# Pairing a minibinder with a strand edge of an actinomycete phosphoribosyltransferase

An exposed β-strand edge offers backbone hydrogen bonds, but water competes for them, so a binder must also fit the side chains around it. On this Actinomycetes phosphoribosyltransferase, the site was a valine-rich strand flanked by helices that mixed small nonpolar residues with acids and amides. The starting 71-residue minibinder laid its second strand along that edge.

Target sequence: MRSRERAWRDRREAGEQLGAAVQEQLGDVGDVLVLGLPRGGVTVAAPVAAALGGELDVLVVRKVGVPWQPELALGAVTTSGHRVINGEVARRIRLRPDEVETVFRNAQDAARDRERLLRGDRPPLRLAGRTVVLVDDGIATGATMRAAAELLATAEPAPHSVVVAVPVGPQDTVDELAAVVDAVVVLRIPVTFNAVGEWYDDFTQVEDADVRALLTP

Starting binder sequence: VSEEDKEYLYVRVNVYFPEDGPKYAVVKKAKVTNLAKAREELREKALEAVRKAREWAKKRGKEVEITVEYI

A model of the two together, with the target as the first chain:
Amino acid sequence: MRSRERAWRDRREAGEQLGAAVQEQLGDVGDVLVLGLPRGGVTVAAPVAAALGGELDVLVVRKVGVPWQPELALGAVTTSGHRVINGEVARRIRLRPDEVETVFRNAQDAARDRERLLRGDRPPLRLAGRTVVLVDDGIATGATMRAAAELLATAEPAPHSVVVAVPVGPQDTVDELAAVVDAVVVLRIPVTFNAVGEWYDDFTQVEDADVRALLTP
Amino acid sequence: VSEEDKEYLYVRVNVYFPEDGPKYAVVKKAKVTNLAKAREELREKALEAVRKAREWAKKRGKEVEITVEYI
């Protein structure tokens, strides 16, 4: 029997199933922070947080692209200025140190603007000592998720552990993420993967207001 | 690059419930400081994931199919 009956109606349904899987594998861990990647990841993260009895929030990161080839990732940065840099790319493109600094500072400013729109006046994320579960609605290439995971894995003060959880993603991307985090939990690893949205009956774009509503107690 | 030169070894535990459909994978790692110790650590992590899945299935009265792949 094919598993088309197990495709998800929407992100909430996927998040409920994902939360059950994560809860089963983590068990009763204390002090859980569930972070959704905006925007759709927060919708999936909400039922995951409920299943774990954890706090829900959003993680804003900004990928930094090569100026003349923005899809080529130079690195990523958080709102606090914490950054990861792809050394192989940086060497290949021969940007001067001051050019690198400018590109990352601009990205940090953009991330801060984005965070204000989604989180308003919420206090800064507290990662230290917590089990952090990083969630998206699926991963294709995993570039954003990998950047976020690397930023969390190198954060100071450090989380206790970092777990990536997604409803769907291809095997090679799942394996690559496992190199960065303590565990990866995934509901579906299809042989053929075209797009995240194909796994949902309803993949309506999540808006900033939807994210803000999910973060409001 | 040989296994001794790798920073991490990995295991994937695949959990499949034939009758209910939903399945998942969990991927775990062990840092290589000594290859034999890393392999032992990874095996222990895999067995823990397997035990958790079997207990969950047992509580629900369901069959579960588990595969373990070392990467």
């Amino acid at each position: 029997m094919r598993s088309r009956e197990r495709a998800w109606r929407d992100r909430r349904e996927a998040g409920e199933q994902l939360g059950a899987a994560v809860q089963e594998q983590l068990g009763d861990v204390g002090d859980v922070l569930v972070l959704g990647l905006p925007r759709g990841g927060v919708t999936v993260a909400a039922p995951v947080a409920a299943a774990l009895g954890g706090e829900l929030d959003v993680l804003v990161v900004r990928k930094v692209g090569v100026p003349w080839q923005p899809e080529l990732a130079l690195g990523a940065v958080t709102t606090s200025g914490h950054r990861v840099i792809n050394g192989e790319v940086a060497r290949r493109i021969r940007l001067r140190p001051d050019e690198v600094e400018t590109v990352f500072r601009n990205a940090q400013d953009a991330a801060r603007d984005r965070e204000r729109l989604l989180r308003g006046d919420r206090p800064p994320l507290r990662l230290a000592g917590r089990t952090v579960v990083l969630v998206d609605d699926g991963i294709a290439t995993g570039a954003t998720m990998r950047a976020a995971a690397e930023l969390l894995a190198t954060a100071e003060p450090a989380p206790h552990s970092v777990v990536v959880a997604v409803p769907v993603g291809p095997q090679d991307t799942v394996d690559e993420l496992a190199a960065v985090v303590d565990a990866v939990v995934v509901l579906r690893i299809p042989v053929t993967f075209n797009a995240v949205g194909e796994w949902y009956d309803d993949f309506t774009q999540v808006e900033d207001a939807d994210v803000r509503a999910l973060l409001t107690p | 690059v040989s296994e001794e030169d790798k920073e991490y070894l990995y295991v994937r535990v695949n959990v499949y419930f034939p009758e209910d459909g939903p399945k998942y994978a969990v991927v775990k790692k062990a840092k290589v400081t000594n290859l034999a110790k890393a392999r032992e650590e990874l095996r222990e992590k895999a067995l823990e994931a397997v035990r958790k899945a079997r207990e969950w299935a047992k509580k629900r009265g369901k069959e579960v199919e588990i595969t373990v792949e070392y990467i």

Nothing here was measured; every structure and outcome was computed. Each mutant was made from, and compared with, the best design so far, called the template. Target residues are labelled as such, and all others belong to the binder.

## 1. V26A

V26, on strand 2, rested against target V185. V26A was predicted to reduce affinity and was not kept. The mutant could not be placed reliably on the target. Alanine probably left too little nonpolar surface to cover the opposing valine.

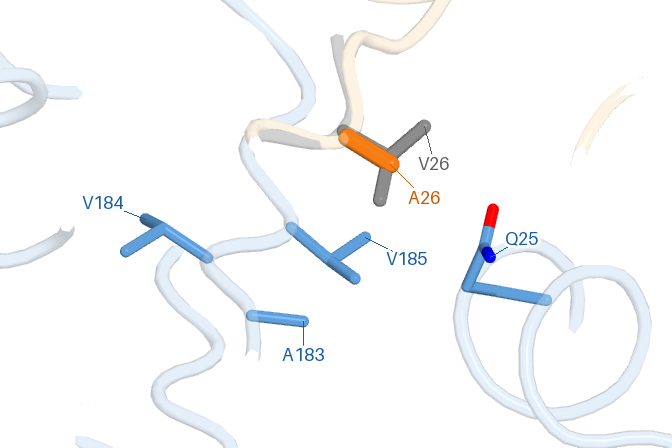
V26A near target Q25, A183, V184 and V185, with the old side chain gray, the new one orange and target residues blue. Throughout, dashed lines are the polar contacts of just the one model drawn; only those that persist from model to model count as bonds in the text.

## 2. V26M+A53I+I71F

V26 met target V185, while A53 in helix 1 grazed target E24 and Q25, and I71 on strand 3 grazed target D175. Benchmarked against the template, the mutant ranked lower for predicted binding and was dropped. No dependable complex emerged. Flexible methionine may have suited the strand less than valine, but any of the substitutions could have been responsible.

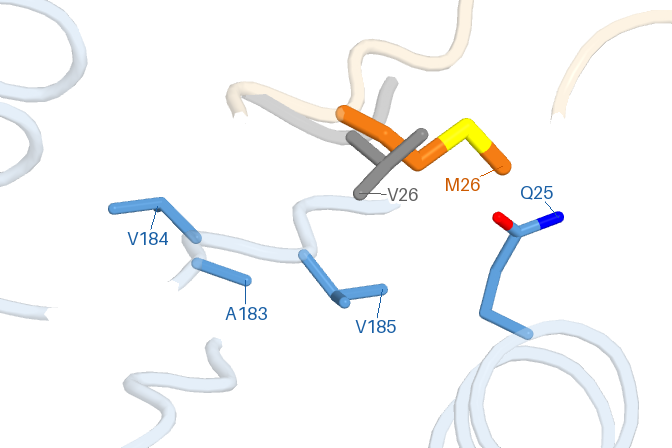
V26M beside target Q25, A183, V184 and V185.

## 3. Y24F

Y24, on strand 2, lay against target A21, Q25 and L187 and hydrogen-bonded to target E24 and Q25. Predicted binding was essentially unaffected by Y24F, and the template stood. Phenylalanine kept the contacts with target A21 and L187 but lost the hydrogen bonds. K29 gained a bond to the backbone of target V180, which may have offset the loss.

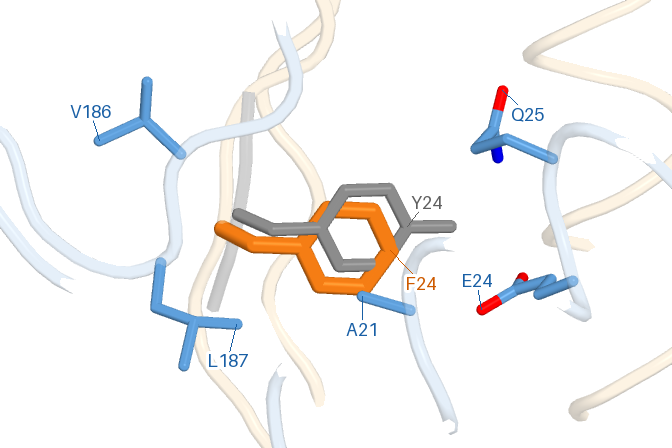
Y24F among target A21, E24, Q25 and L187.

## 4. A25S

A25, on strand 2, formed a backbone-to-backbone hydrogen bond with target V186. As I read the prediction, A25S was a large gain for binding, and this mutant became the template. Serine made the same backbone bond, so the contacts did not explain the gain. One possibility is that serine, which favors helices less than alanine does, steadied the extended strand.

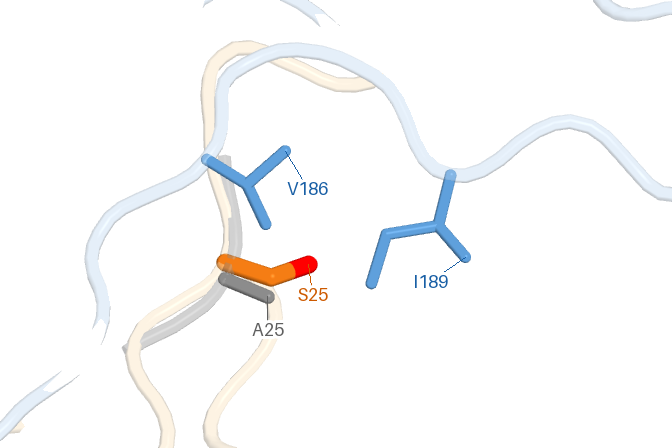
A25S beside target V186 and I189.

## 5. Y24S

In the new template, Y24 contacted target A21, E24, Q25 and L187, with hydrogen bonds to the glutamate and glutamine. Next to that design, Y24S was predicted to bind far worse and was discarded. Its position on the target was uncertain. Serine kept a hydroxyl but presumably lacked both the reach and the nonpolar surface of the ring.

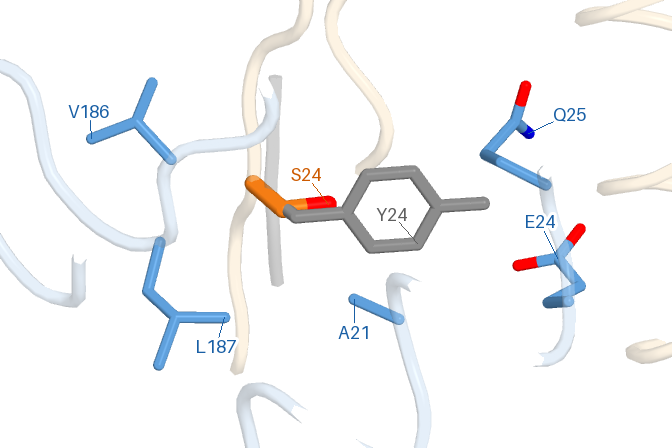
Y24S laid onto the template's pose, near target A21, E24, Q25 and L187.

## 6. Y24F

This substitution, now made alongside S25, removed the hydroxyl from the tyrosine that bonded to target E24 and Q25. The computed effect was strongly affinity-reducing, so Y24 stayed. No trustworthy docking resulted. The hydroxyl apparently mattered here although it had been dispensable in mutant 3, a warning that tolerance need not transfer between templates.

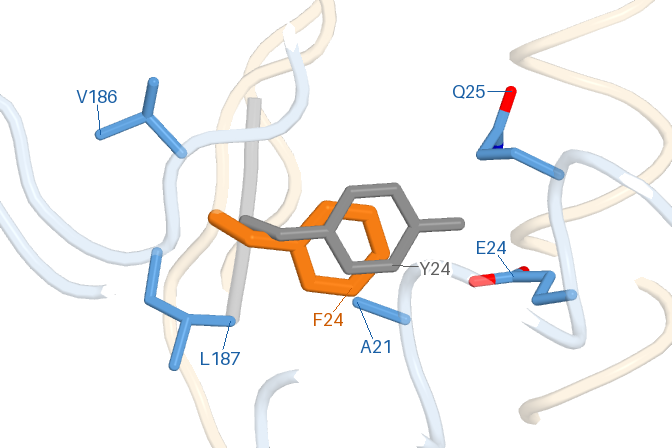
Y24F with target A21, E24, Q25, V186 and L187.

## 7. K29I

K29, on strand 2, hydrogen-bonded to the backbone of target A179 and V181, where a helix gave way to a loop. Against the template, K29I ranked far lower for predicted binding and was rejected. The bound arrangement was unresolved. Lysine can donate hydrogen bonds to the free carbonyls at a helix end, and isoleucine's inability to do so was the likely cost.

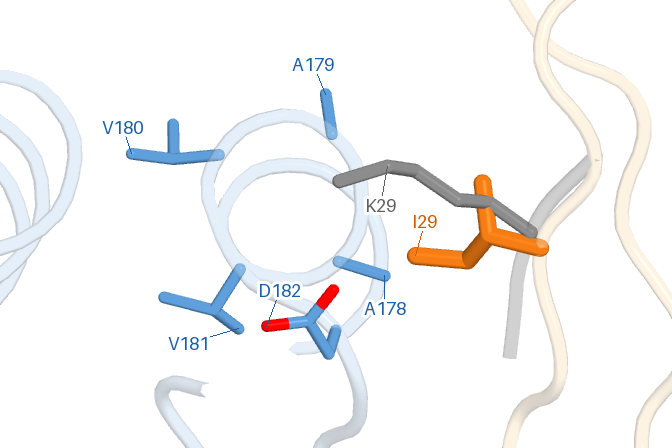
K29I laid onto the template's pose, near target A179, V180 and V181.

## 8. K28N+K29Y+K52R

On strand 2, K28 leaned on target A183 and K29 bonded to the backbone of target A179 and V181. K52, in helix 1, touched target Q25 and bonded to its backbone. Modelled binding was greatly diminished by the combination, which was set aside without a reliable complex to inspect. Losing K29 was a plausible cause, given mutant 7, though it was not isolated here.

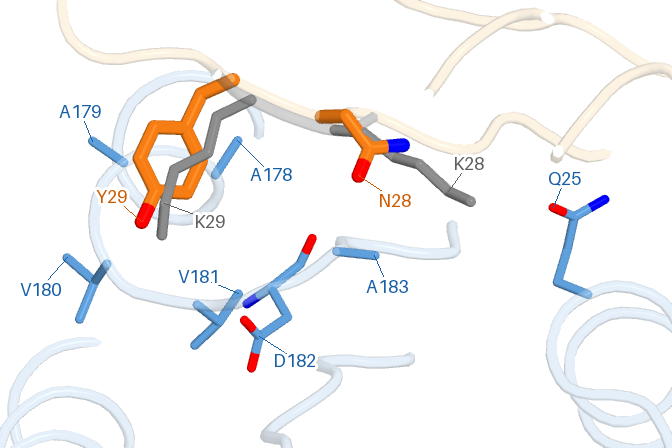
K29Y and K28N near target A179, V181 and A183.

## 9. R12G

R12, on strand 1, lay against target Q171 and formed a salt bridge with target D175. I read R12G as a large predicted loss, and the arginine stayed. The mutant had no well-defined binding mode. Glycine removed the charge that complemented the aspartate and may also have loosened the strand.

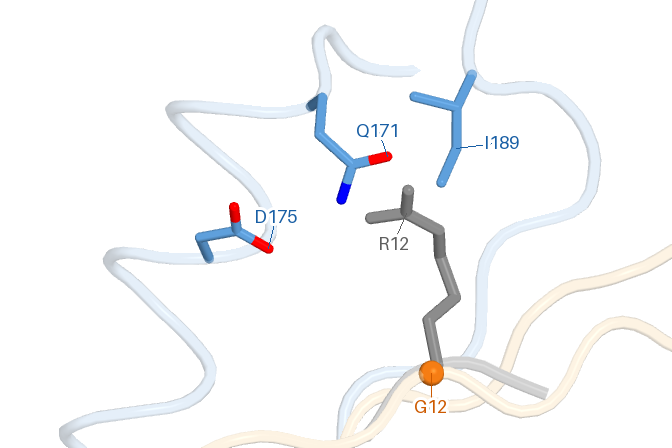
R12G beside target Q171, D175 and I189.

## 10. Y8W+E19K+Y24H

Y8 on strand 1 brushed target A179, loop residue E19 had no lasting contact, and Y24 engaged target A21, E24, Q25 and L187. Next to the template, the mutant was expected to bind worse and was not adopted.

W8 and K19 remained peripheral. H24 held target A21 and L187 and the bond to target E24, but lost target Q25. Elsewhere, A53 met target E24 and W56 bonded to target Q23. The smaller ring may have cost something, although the other substitutions could also have contributed.

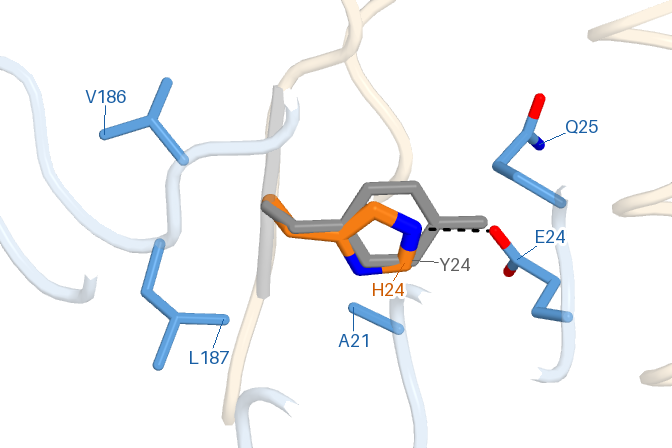
Y24H among target A21, E24, Q25 and L187.

## 11. G21R+S25Y+W56Q

G21 on strand 2 had no persistent contact, S25 paired with the backbone of target V186, and W56 in helix 1 covered target E24. The set was predicted to be affinity-reducing, leaving the template unchanged.

Y25 kept the pairing and spread over target V186, L187 and I189, while R21 stayed unengaged. Q56 still touched target E24, which gained a salt bridge from R60, but R12 lost its packing against target Q171. Added contacts evidently did not guarantee a better interface.

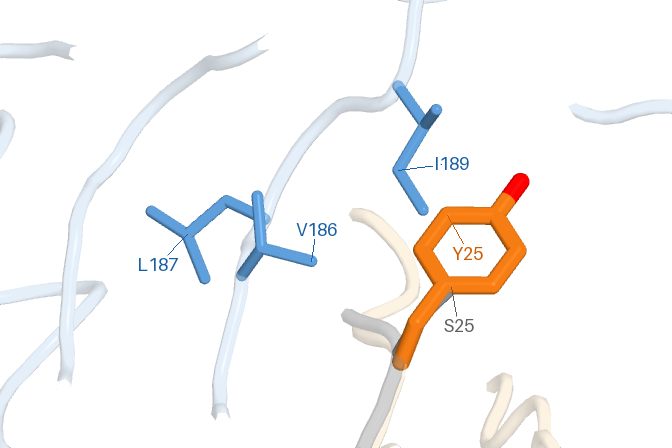
S25Y beside target V186, L187 and I189.

## 12. S25L

S25, the backbone partner of target V186, was here replaced alone. Benchmarked against the template, S25L ranked far lower for predicted binding, and serine was retained. No credible placement was obtained. Leucine may have fitted awkwardly beside the paired strands, although size alone seemed an incomplete explanation, since the mutant carrying Y25 had still docked.

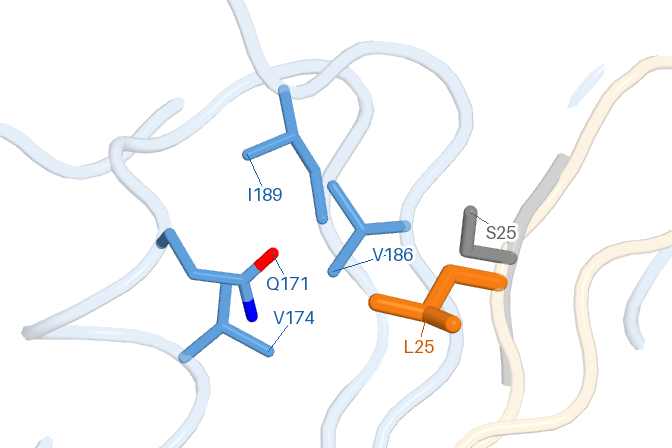
S25L near target Q171, V174, V186 and I189.

## 13. P22T+Y24S+K28N

Along strand 2, P22 had no stable partner, Y24 spanned target A21, E24, Q25 and L187, and K28 touched target A183. Predicted binding was sharply diminished by these substitutions, and none was carried forward. The complex was poorly defined. Y24S had been very costly alone and could have sufficed, so little could be inferred about the other two.

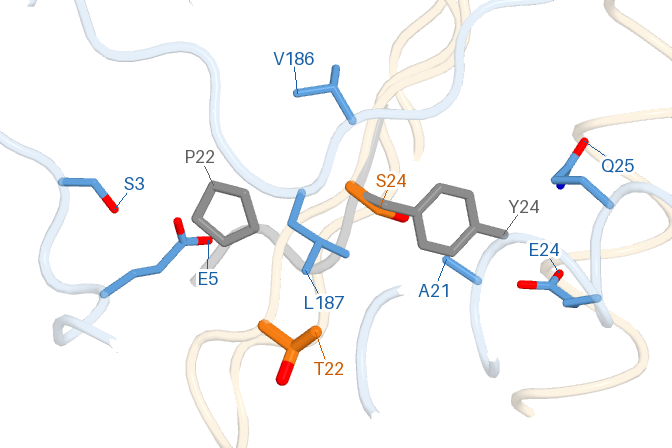
Y24S and P22T laid onto the template's pose, with target A21, E24, Q25 and L187.

## 14. K29L+K52Q+A53N

K29 bonded to the backbone of target A179 and V181, K52 to that of target Q25, and the backbone of A53 to target E24. To my eye, the prediction was a large loss for binding, and the template stood. No bound geometry could be trusted. As in mutant 7, an aliphatic residue at position 29 probably hurt, but the helix substitutions may have shared the blame.

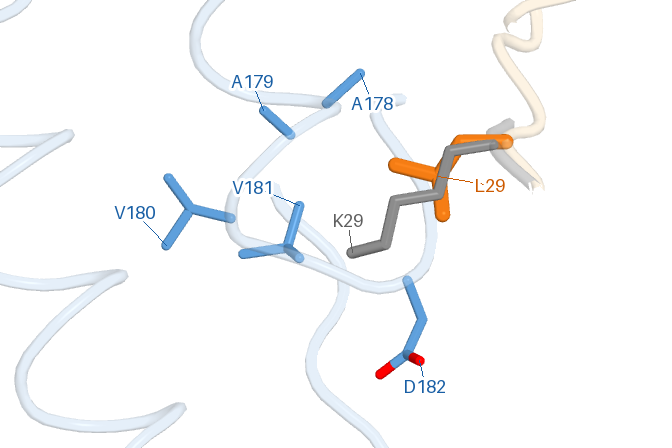
K29L laid onto the template's pose, near target A179, V180 and V181.

## 15. Y10L

Y10, on strand 1, sat against target A178 and A179. Next to the template, Y10L was predicted to bind far better and took its place. Leucine contacted target D175 and A178, and K29 added a bond to the backbone of target V180. The smaller side chain probably fitted this alanine-bearing helix face more closely, letting the lysine settle at the helix end.

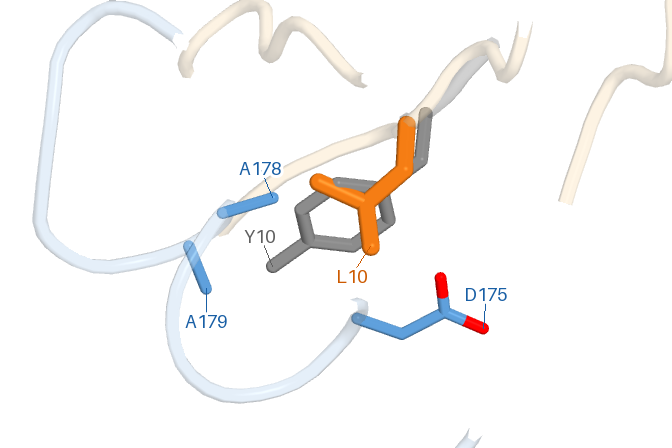
Y10L against target D175, A178 and A179.

## 16. F17Y+P22L+K23G

F17 on strand 1 skimmed target E24. On strand 2, P22 skimmed target Q17 and the backbone of K23 bonded to target R188. The combination was computed to be affinity-enhancing and became the template.

Y17 pressed against target E24 and hydrogen-bonded to it. L22 remained marginal, and G23 lost the backbone bond, only brushing target L187. The new hydroxyl suited a carboxylate, and removing proline may have relaxed the strand, but no substitution could be credited individually.

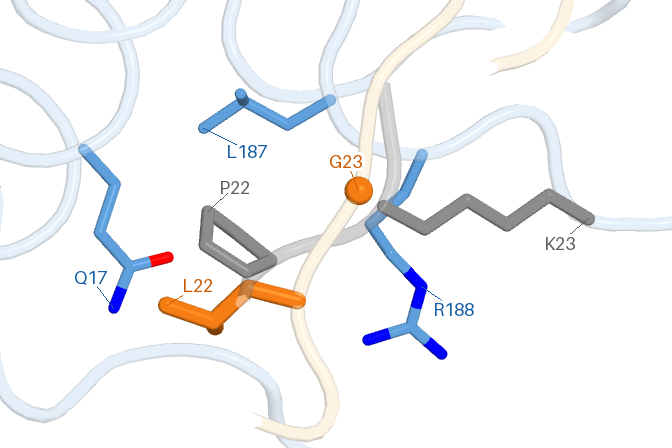
P22L and K23G near target Q17, L187 and R188.

## 17. V26I

V26 now touched target Q25 as well as target V185. Against the template, V26I ranked about equally for predicted binding, so valine stayed. Isoleucine kept both contacts and reached target A183, while K28 lost its contact with that alanine. The position seemed to accept another β-branched residue, with the extra carbon merely redistributing the packing.

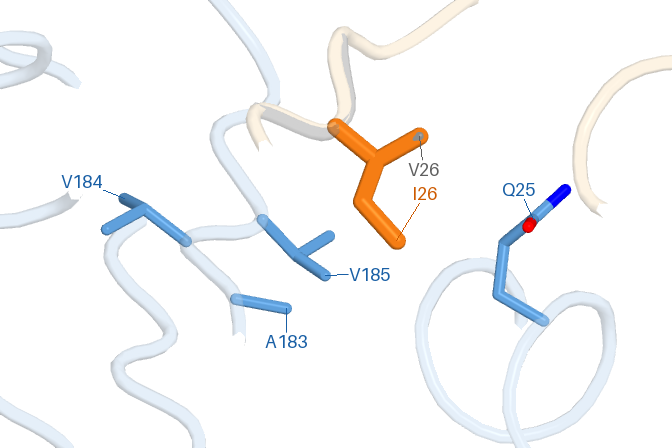
V26I beside target Q25, A183 and V185.

## 18. V1M+Y24H+K52R

V1, at the terminus, had no regular contact. Y24 engaged target A21, E24, Q25 and L187, and K52 bonded to the backbone of target Q25. Modelled binding was largely unaffected by the three substitutions, and the template was retained.

M1 stayed free. H24 again bonded to target E24 but not target Q25, while R52 added a bond to the backbone of target L26. L22 settled against target Q17, and Y17 lost its packing against target E24. These gains and losses may have cancelled.

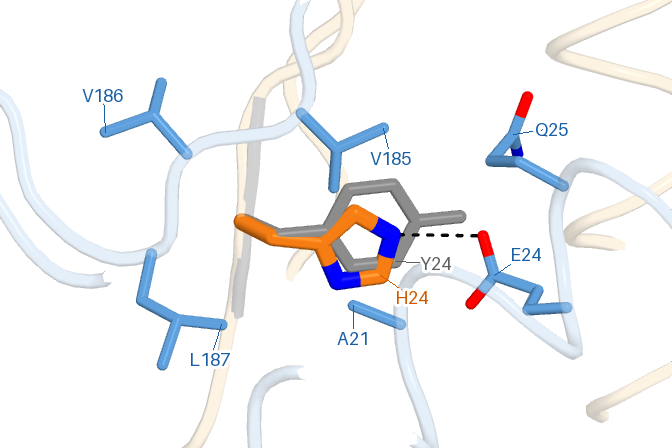
Y24H with target A21, E24, Q25 and L187.

## The best design and what the target favored

The best design was mutant 16, which carried Y10L+F17Y+P22L+K23G+A25S relative to the start. It ranked far above the start for predicted binding, with a confidently modelled interface.

Final binder sequence: VSEEDKEYLLVRVNVYYPEDGLGYSVVKKAKVTNLAKAREELREKALEAVRKAREWAKKRGKEVEITVEYI

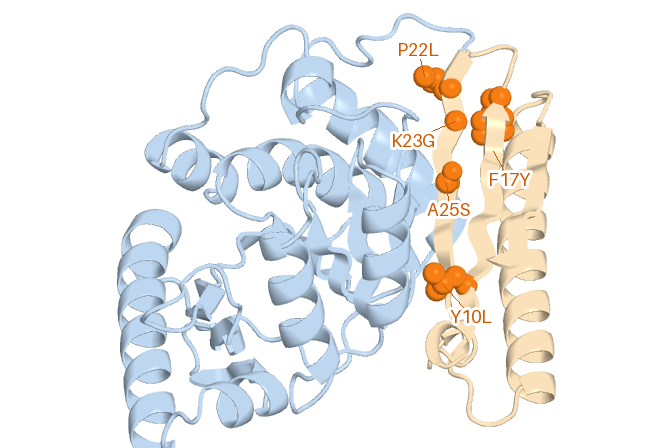
The final complex, with the target pale blue, the binder pale orange and side chains that differ from the start as orange spheres.

The predictions favored a binder strand paired through S25 and V27 with the backbone of target V186 and V184. Serine was the best residue tried at position 25, and position 26 suited β-branched valine or isoleucine. On one flank, the preferred residues were leucine at 10 against target A178, arginine at 12 opposite target D175, and lysine at 29 donating hydrogen bonds to the helix end.

On the other flank, the predictions favored a hydrogen-bonding ring at position 24, most dependably tyrosine; histidine broke even in only one of its two combinations. Y17, K52 and W56 also engaged target E24 or Q25, although their separate contributions were not tested.

The substitutions to avoid, by prediction, were those that stripped away the side chains at 12, 24 or 26, put leucine at 25, or replaced K29 with a hydrophobic residue. Even removing the Y24 hydroxyl was risky, since it was tolerated in one template and very costly in the next.